# A nanobody against a UPF0102 protein, mutation by mutation

The target was UPF0102 protein CVV02_09650 from unclassified Bacillota, possibly a single domain of it: MNKRAIGNEGEERAVTYLMKEGCSIITTNYTCKIGEIDIIAMQDSVIIFIEVKYRKNTKMGRPGESVNYFKQMKIIKSAMWYAQKHGLFDKAMRFDIIEIIDNEIIWIKNAFTIENNKKLL

The starting nanobody was: QVQLVESGGGLVQAGGSLRLSCAASGRTFSTYAMGWFRQAQGKEREFVATITRSGRYTYYTNSVKGRFTISRDDATNTVYLQMNSLKPEDTAIYYCAAKEGVHVQRPRPDGGEIYWGQGTQVTVSS

The site combined a target helix, running through N8, E9, E12, V15, T16, M19 and K20, with the neighboring strand from S24 to T28. The nanobody's CDR2 loop lay along the helix, while CDR3 reached across both helix and strand. Residues are numbered sequentially along each chain, without an antibody numbering scheme.

All structures and binding changes here were computed, and none was measured. Each step mutated the parent, meaning the best design up to that point, and was compared with it.

## 1. S54N and Y59M

With S54N and Y59M, both in CDR2, predicted binding deteriorated sharply. In the parent, S54 hydrogen-bonded to the target's E12 through side chain and backbone. Y59 lay against the target's M19 and K20 and hydrogen-bonded to the M19 backbone, which methionine has no hydroxyl to do. The variant could not be placed reliably on the target, and the two mutations' effects could not be separated.

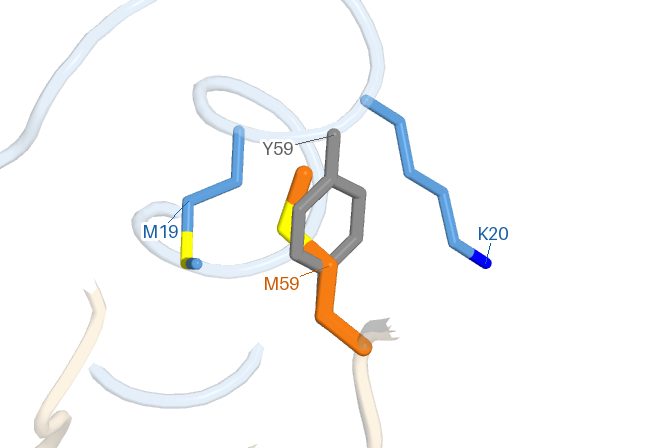
Y59M near target M19 and K20, with the variant laid onto the parent's pose, the old side chain gray, the new one orange and target residues blue. Each close-up shows one of several predicted models, with close polar atoms joined by dashes; only those that persist from model to model count as bonds in the text.

## 2. T52V and G111K

Under T52V in CDR2 and G111K in CDR3, predicted affinity went down. T52 had packed against and hydrogen-bonded to the target's E12. Valine has nearly the same shape but lacks the hydroxyl. G111 had only grazed the target's T27, and lysine added length and charge there. With no dependable model of the complex, either change could have been responsible.

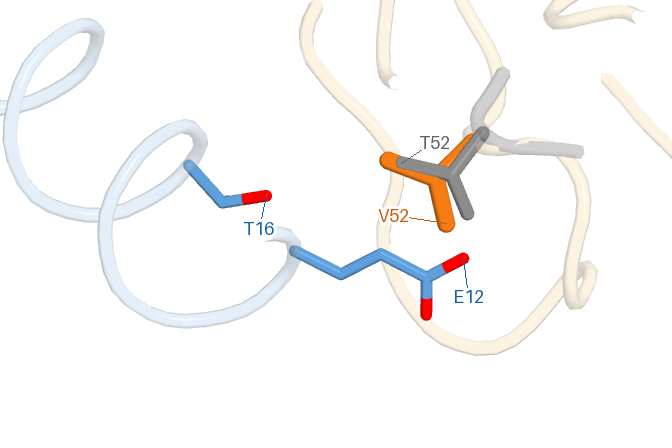
T52V beside target E12 and T16.

## 3. Q105G

The takeaway for Q105G was weaker predicted binding. This CDR3 glutamine had rested on the target's M19 and hydrogen-bonded to the backbone of I25, bridging helix and strand. Glycine removes the side chain and makes a loop more flexible. The variant's placement was uncertain, but losing that bridge was a plausible cause.

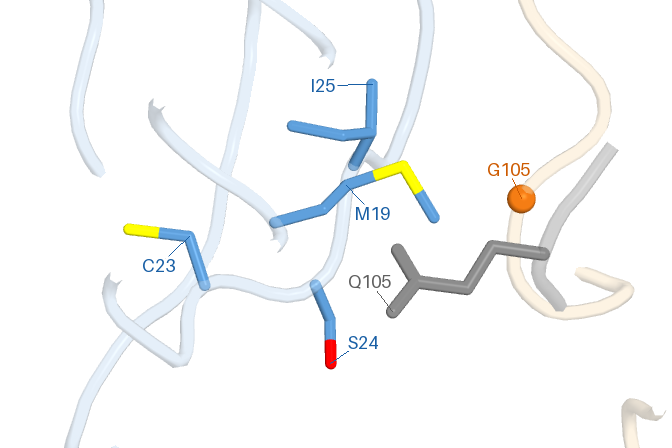
Q105G with target M19, C23, S24 and I25.

## 4. S54V and D110A

All told, the variant carrying S54V and D110A was predicted to bind more weakly. Valine took away the hydroxyl that S54 had offered the target's E12, and alanine shortened a CDR3 side chain that had leaned on the target's I26. No trustworthy pose emerged. Both serine replacements so far had come with a second mutation, so the serine's own importance remained unproven.

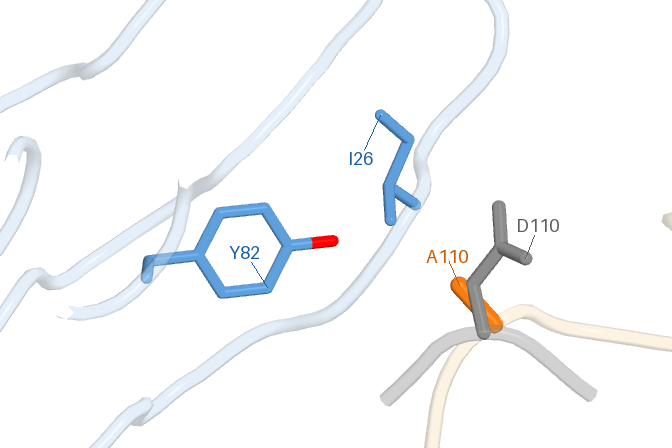
D110A near target I26 and Y82.

## 5. Y59T

Against the parent, Y59T came out worse in predicted binding. Threonine keeps a hydroxyl but holds it close to the main chain, whereas tyrosine carries it at the end of a broad ring. The new contacts could not be read with confidence. A reasonable inference was that position 59 needed both reach and a hydrogen-bonding tip to engage the target's M19 and K20, a combination that neither threonine nor methionine provides.

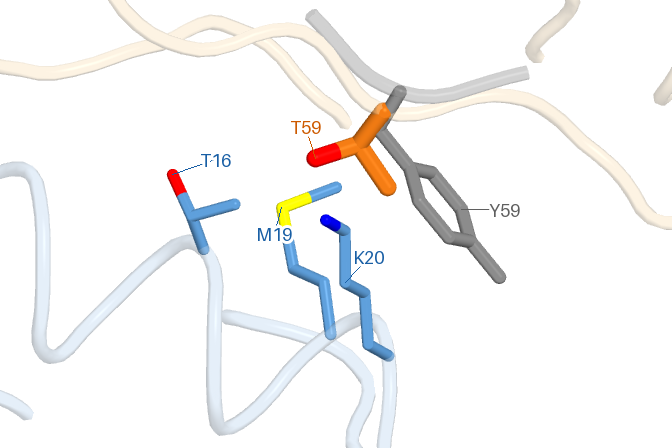
Y59T with target T16, M19 and K20.

## 6. D110E

D110E was predicted to improve binding. Aspartate had packed on the target's I26, and glutamate kept that contact while adding a hydrogen bond to the target's Y82, on another helix. The charge was unchanged, so the likely benefit was the extra methylene, which let the side chain reach farther. This variant became the parent.

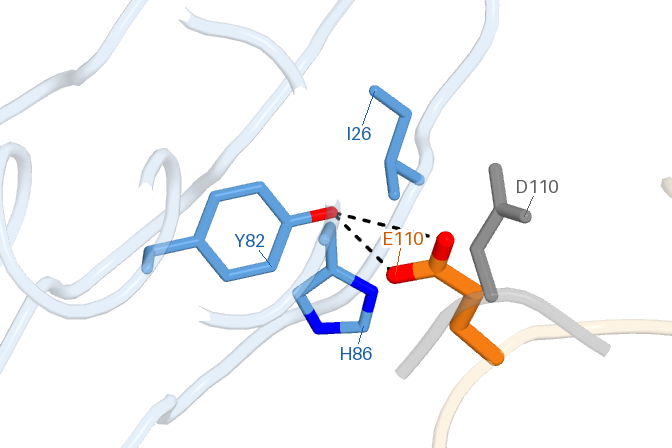
D110E among target I26, Y82 and H86.

## 7. T52M

For the T52M variant, modelled binding deteriorated. Methionine spread over the target's E12, V15 and T16 but gave up threonine's hydrogen bond to E12. Elsewhere, the nanobody's R53 gained a backbone hydrogen bond to E12, Y57 touched the target's E9, and E110 touched its H86.

Even these additions did not compensate. Because T52M came alone, it suggested that a small hydrogen-bond donor suited the E12 carboxylate better than broader nonpolar packing did.

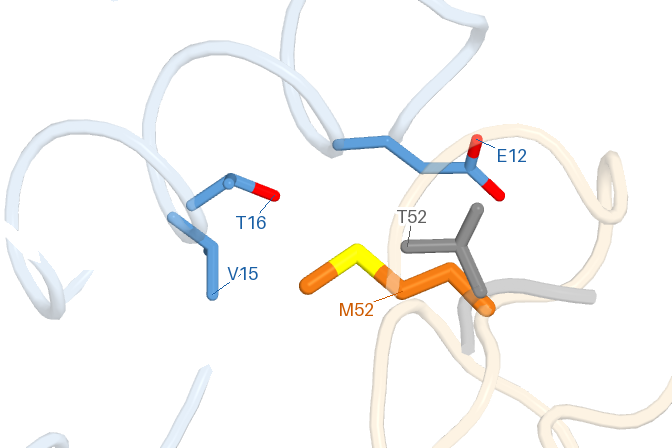
T52M against target E12, V15 and T16.

## 8. T52M and V102P

Under T52M and V102P together, predicted affinity fell steeply. In the parent, V102 of CDR3 sat against the target's E11, E12 and V15. Proline restricts the backbone and removes its amide hydrogen, while methionine again removed the hydroxyl at 52. The complex had no reliable pose. The drop exceeded that for T52M alone, suggesting that proline added a cost in this combination.

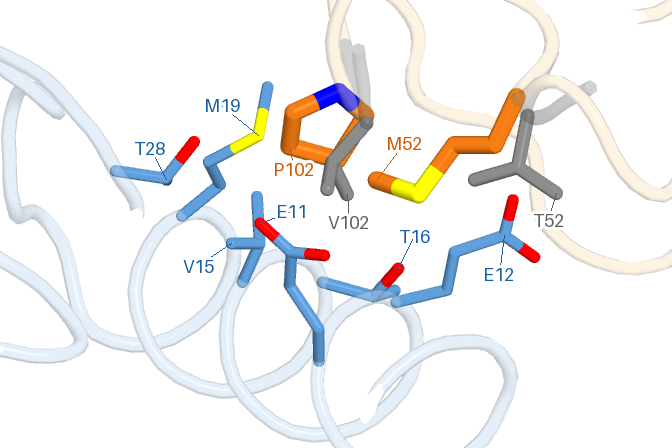
V102P and T52M with target E11, E12, V15, T16, M19 and T28.

## 9. V102A and R106Y

The takeaway for V102A with R106Y was a large gain in predicted binding. Alanine left the target's E11 but kept E12 and V15, packed on T28 and formed a backbone hydrogen bond to it. R106 had only brushed the target's S24, I25 and I26 in this parent, whereas tyrosine packed against I26.

Other CDR3 contacts shifted too. K99 hydrogen-bonded to the target's T27 and the backbone of I26, and Q105 settled against S24. E110 lost its I26 packing and its earlier hydrogen bond to Y82.

Perhaps the smaller alanine let the loop approach the strand while the aromatic ring covered the nonpolar isoleucine, though neither mutation could be credited alone. Both were carried forward, with D110E, as the new parent.

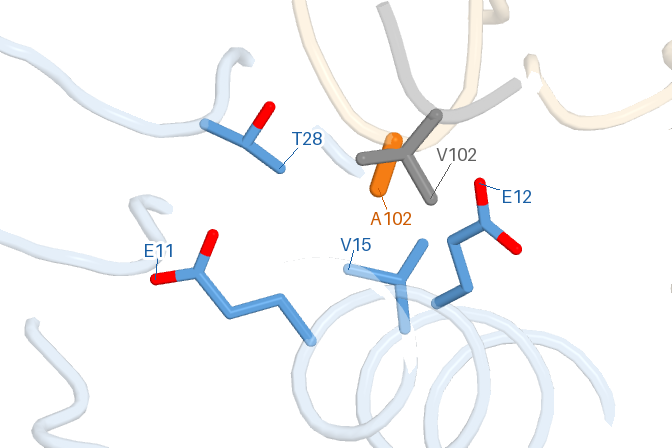
V102A among target E11, E12, V15 and T28.

## 10. Y57Q

All told, the Y57Q variant was predicted to bind much more weakly. Glutamine touched the same target residues as the CDR2 tyrosine had: E12, R13 and T16. However, the nanobody lost the hydrogen bonds from Y59 to M19 and from K99 to T27, plus the packing of Y106 on I26. It gained only packing, by H103 on T16 and E110 on I26.

The local contacts did not explain the drop. Possibly the flat, rigid ring had steadied the nanobody on the helix in a way that a flexible amide could not.

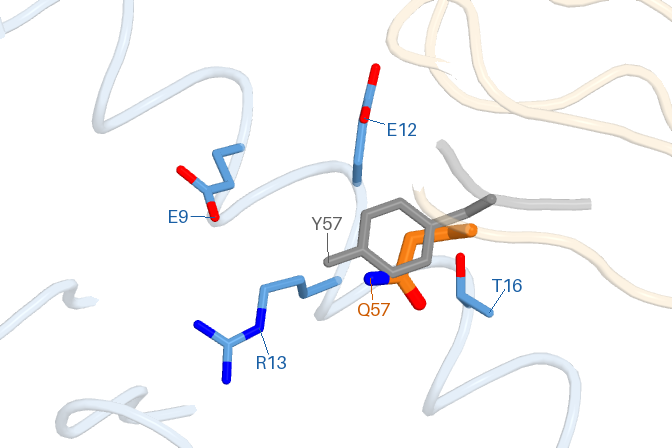
Y57Q with target E9, E12, R13 and T16.

## 11. T52M

Compared with the current parent, T52M came out far worse in predicted binding. Methionine again exchanged the hydrogen bond to the target's E12 for packing across E12, V15 and T16. This time the nanobody's A102 lost contact with E12 and V15, and H103 lost its hydrogen bond to T16 while picking up I25. The long side chain appeared to compete with CDR3 for the same patch of helix.

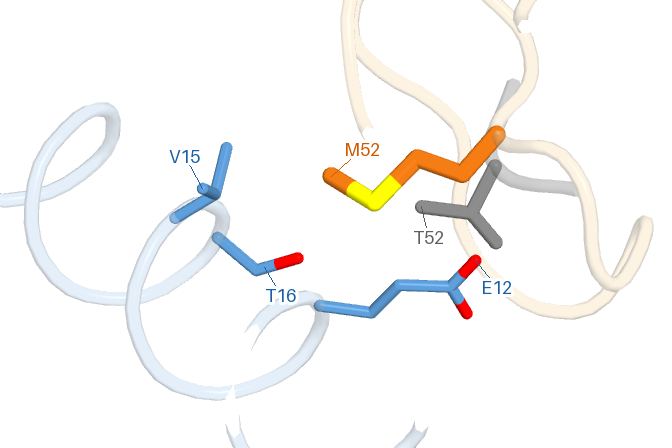
T52M beside target E12, V15 and T16.

## 12. T52M and Y106R

T52M combined with Y106R was predicted to impair binding severely. The pair removed the hydroxyl facing the target's E12 and the ring resting on its I26, and no convincing pose remained. Since T52M alone had already caused a large predicted loss on this parent, the step said little about restoring arginine at 106.

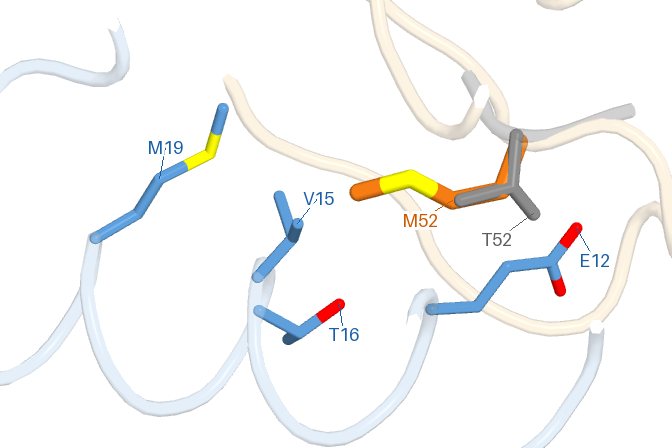
T52M with target E12, V15, T16 and M19.

## 13. T58W and Y106R

For the variant with T58W and Y106R, computed binding deteriorated greatly. Position 58 in CDR2 only skimmed the target's T16, whether as threonine or tryptophan. Arginine at 106 still packed on I26 and added a hydrogen bond to S24, and E110 gained contacts with the target's T27, Y82 and H86.

However, the hydrogen bonds from K99 to I26 and T27 vanished, as did the one from the A102 backbone to T28. This fitted the idea that tyrosine at 106 helped seat CDR3 on the strand, although an indirect effect of the tryptophan could not be excluded.

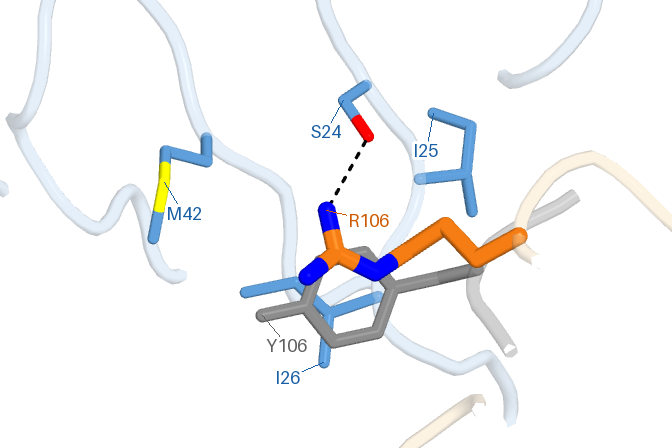
Y106R near target S24, I25, I26 and M42.

## 14. A102P

Under A102P, predicted affinity dropped sharply. Proline kept alanine's packing on the target's E12, V15 and T28 and added E11, but the backbone hydrogen bond to T28 disappeared. K99 also lost its hydrogen bonds to the strand, and Q105 left S24.

Proline's constrained backbone, with no amide hydrogen, may have prevented the close fit that alanine allowed. Like valine earlier, it touched E11 without bonding to T28.

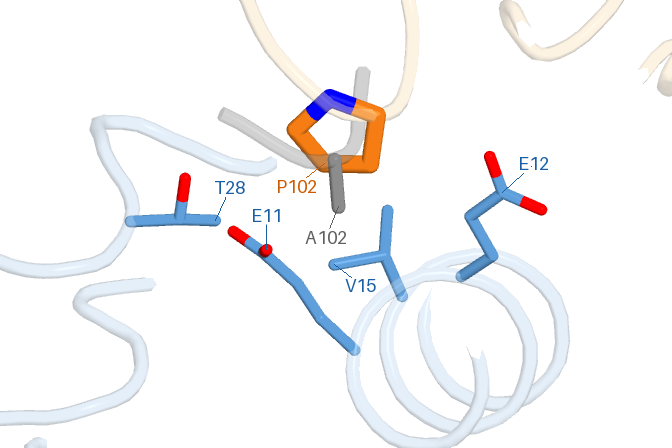
A102P with target E11, E12, V15 and T28.

## 15. T52M and G111L

The takeaway for T52M with G111L was much weaker predicted binding. In this parent, the G111 backbone hydrogen-bonded to the target's T27, and leucine put a branched side chain at that close approach. The variant could not be positioned with confidence, and T52M by itself could have accounted for a large loss.

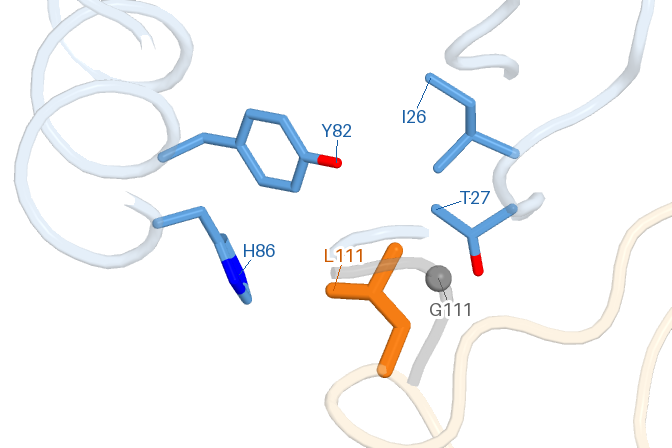
G111L near target I26, T27, Y82 and H86.

## 16. G111L

All told, G111L alone was predicted to weaken binding greatly. Leucine packed on the target's I26, but glycine's backbone hydrogen bond to T27 was gone. So were the bond from K99 to T27 and the packing of Q105 on S24 and Y106 on I26.

Leucine seemed to take the isoleucine away from the tyrosine and disturb the loop. Together with the less clear-cut G111K result, this suggested that bulky side chains fitted poorly here.

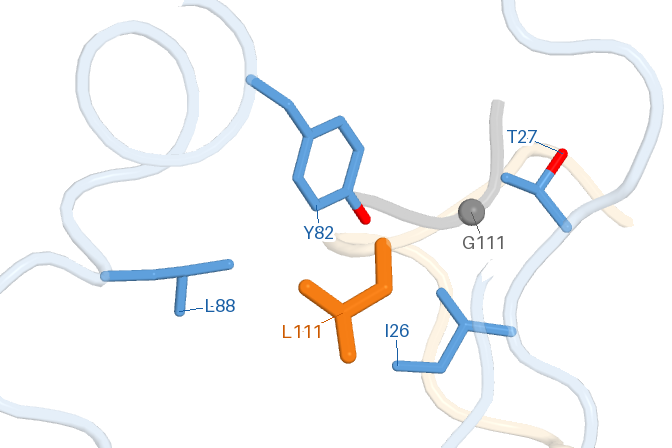
G111L with target I26, T27, Y82 and L88.

## 17. Q105E

Against the parent, Q105E came out far worse in predicted binding. Glutamate kept the packing on the target's M19 and S24 and the hydrogen bond to the I25 backbone, and it packed on I25 as well. Elsewhere H103 gained packing on T16 and E110 on I26, but K99 and G111 lost their hydrogen bonds to T27, and Y106 left I26.

The contacts at 105 did not account for the loss. One possibility was that a negative charge sat poorly against this largely uncharged patch. With the glycine result, that pointed to a need for a neutral side chain long enough to bridge helix and strand.

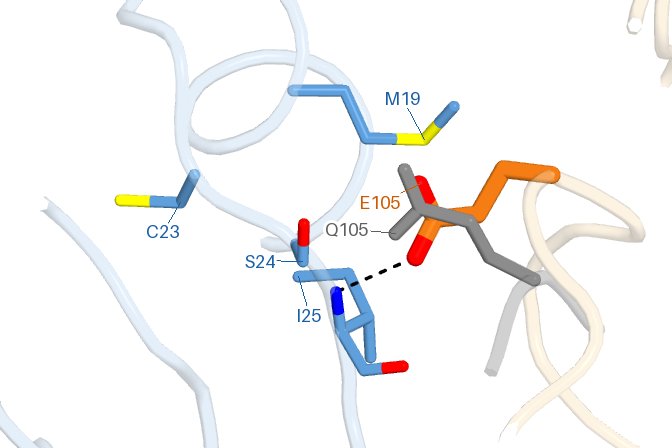
Q105E beside target M19, C23, S24 and I25.

## The resulting design

The best design came from step 9 and carried V102A, R106Y and D110E: QVQLVESGGGLVQAGGSLRLSCAASGRTFSTYAMGWFRQAQGKEREFVATITRSGRYTYYTNSVKGRFTISRDDATNTVYLQMNSLKPEDTAIYYCAAKEGAHVQYPRPEGGEIYWGQGTQVTVSS

It was predicted to bind far better than the starting nanobody, although confidence in its modelled interface was only moderate.

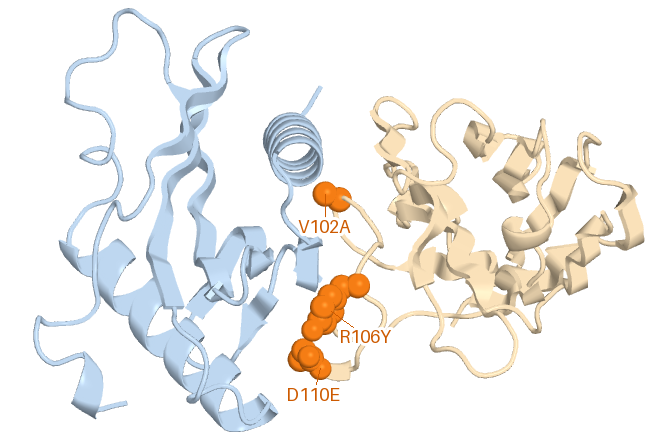
The whole final complex, with the target pale blue, the nanobody pale orange and side chains that differ from the start as orange spheres.

## What this target wants from a binder

On the target helix, the predictions favored small hydroxyl side chains facing E12: threonine at 52 and, less certainly, serine at 54. They also favored tyrosine at 57, over R13 and T16, and at 59, over M19 and K20. R56 formed a salt bridge with the target's E9, and H103 engaged V15, T16 and M19, but neither was varied.

On the strand, they favored a closely seated CDR3, with alanine at 102 beside T28, neutral glutamine at 105 reaching the I25 backbone, and glycine at 111 against T27. Tyrosine at 106 covered I26, though its benefit was never isolated, and the unmutated K99 hydrogen-bonded to I26 and T27. Glutamate was preferred to aspartate at 110, ending up beside the target's Y82 and H86.

The predictions argued against methionine at 52, losing the rings at 57 or 59, proline at 102, glycine or glutamate at 105, and bulk at 111. Added packing repeatedly failed to make up for lost hydrogen bonds to E12 or to the strand.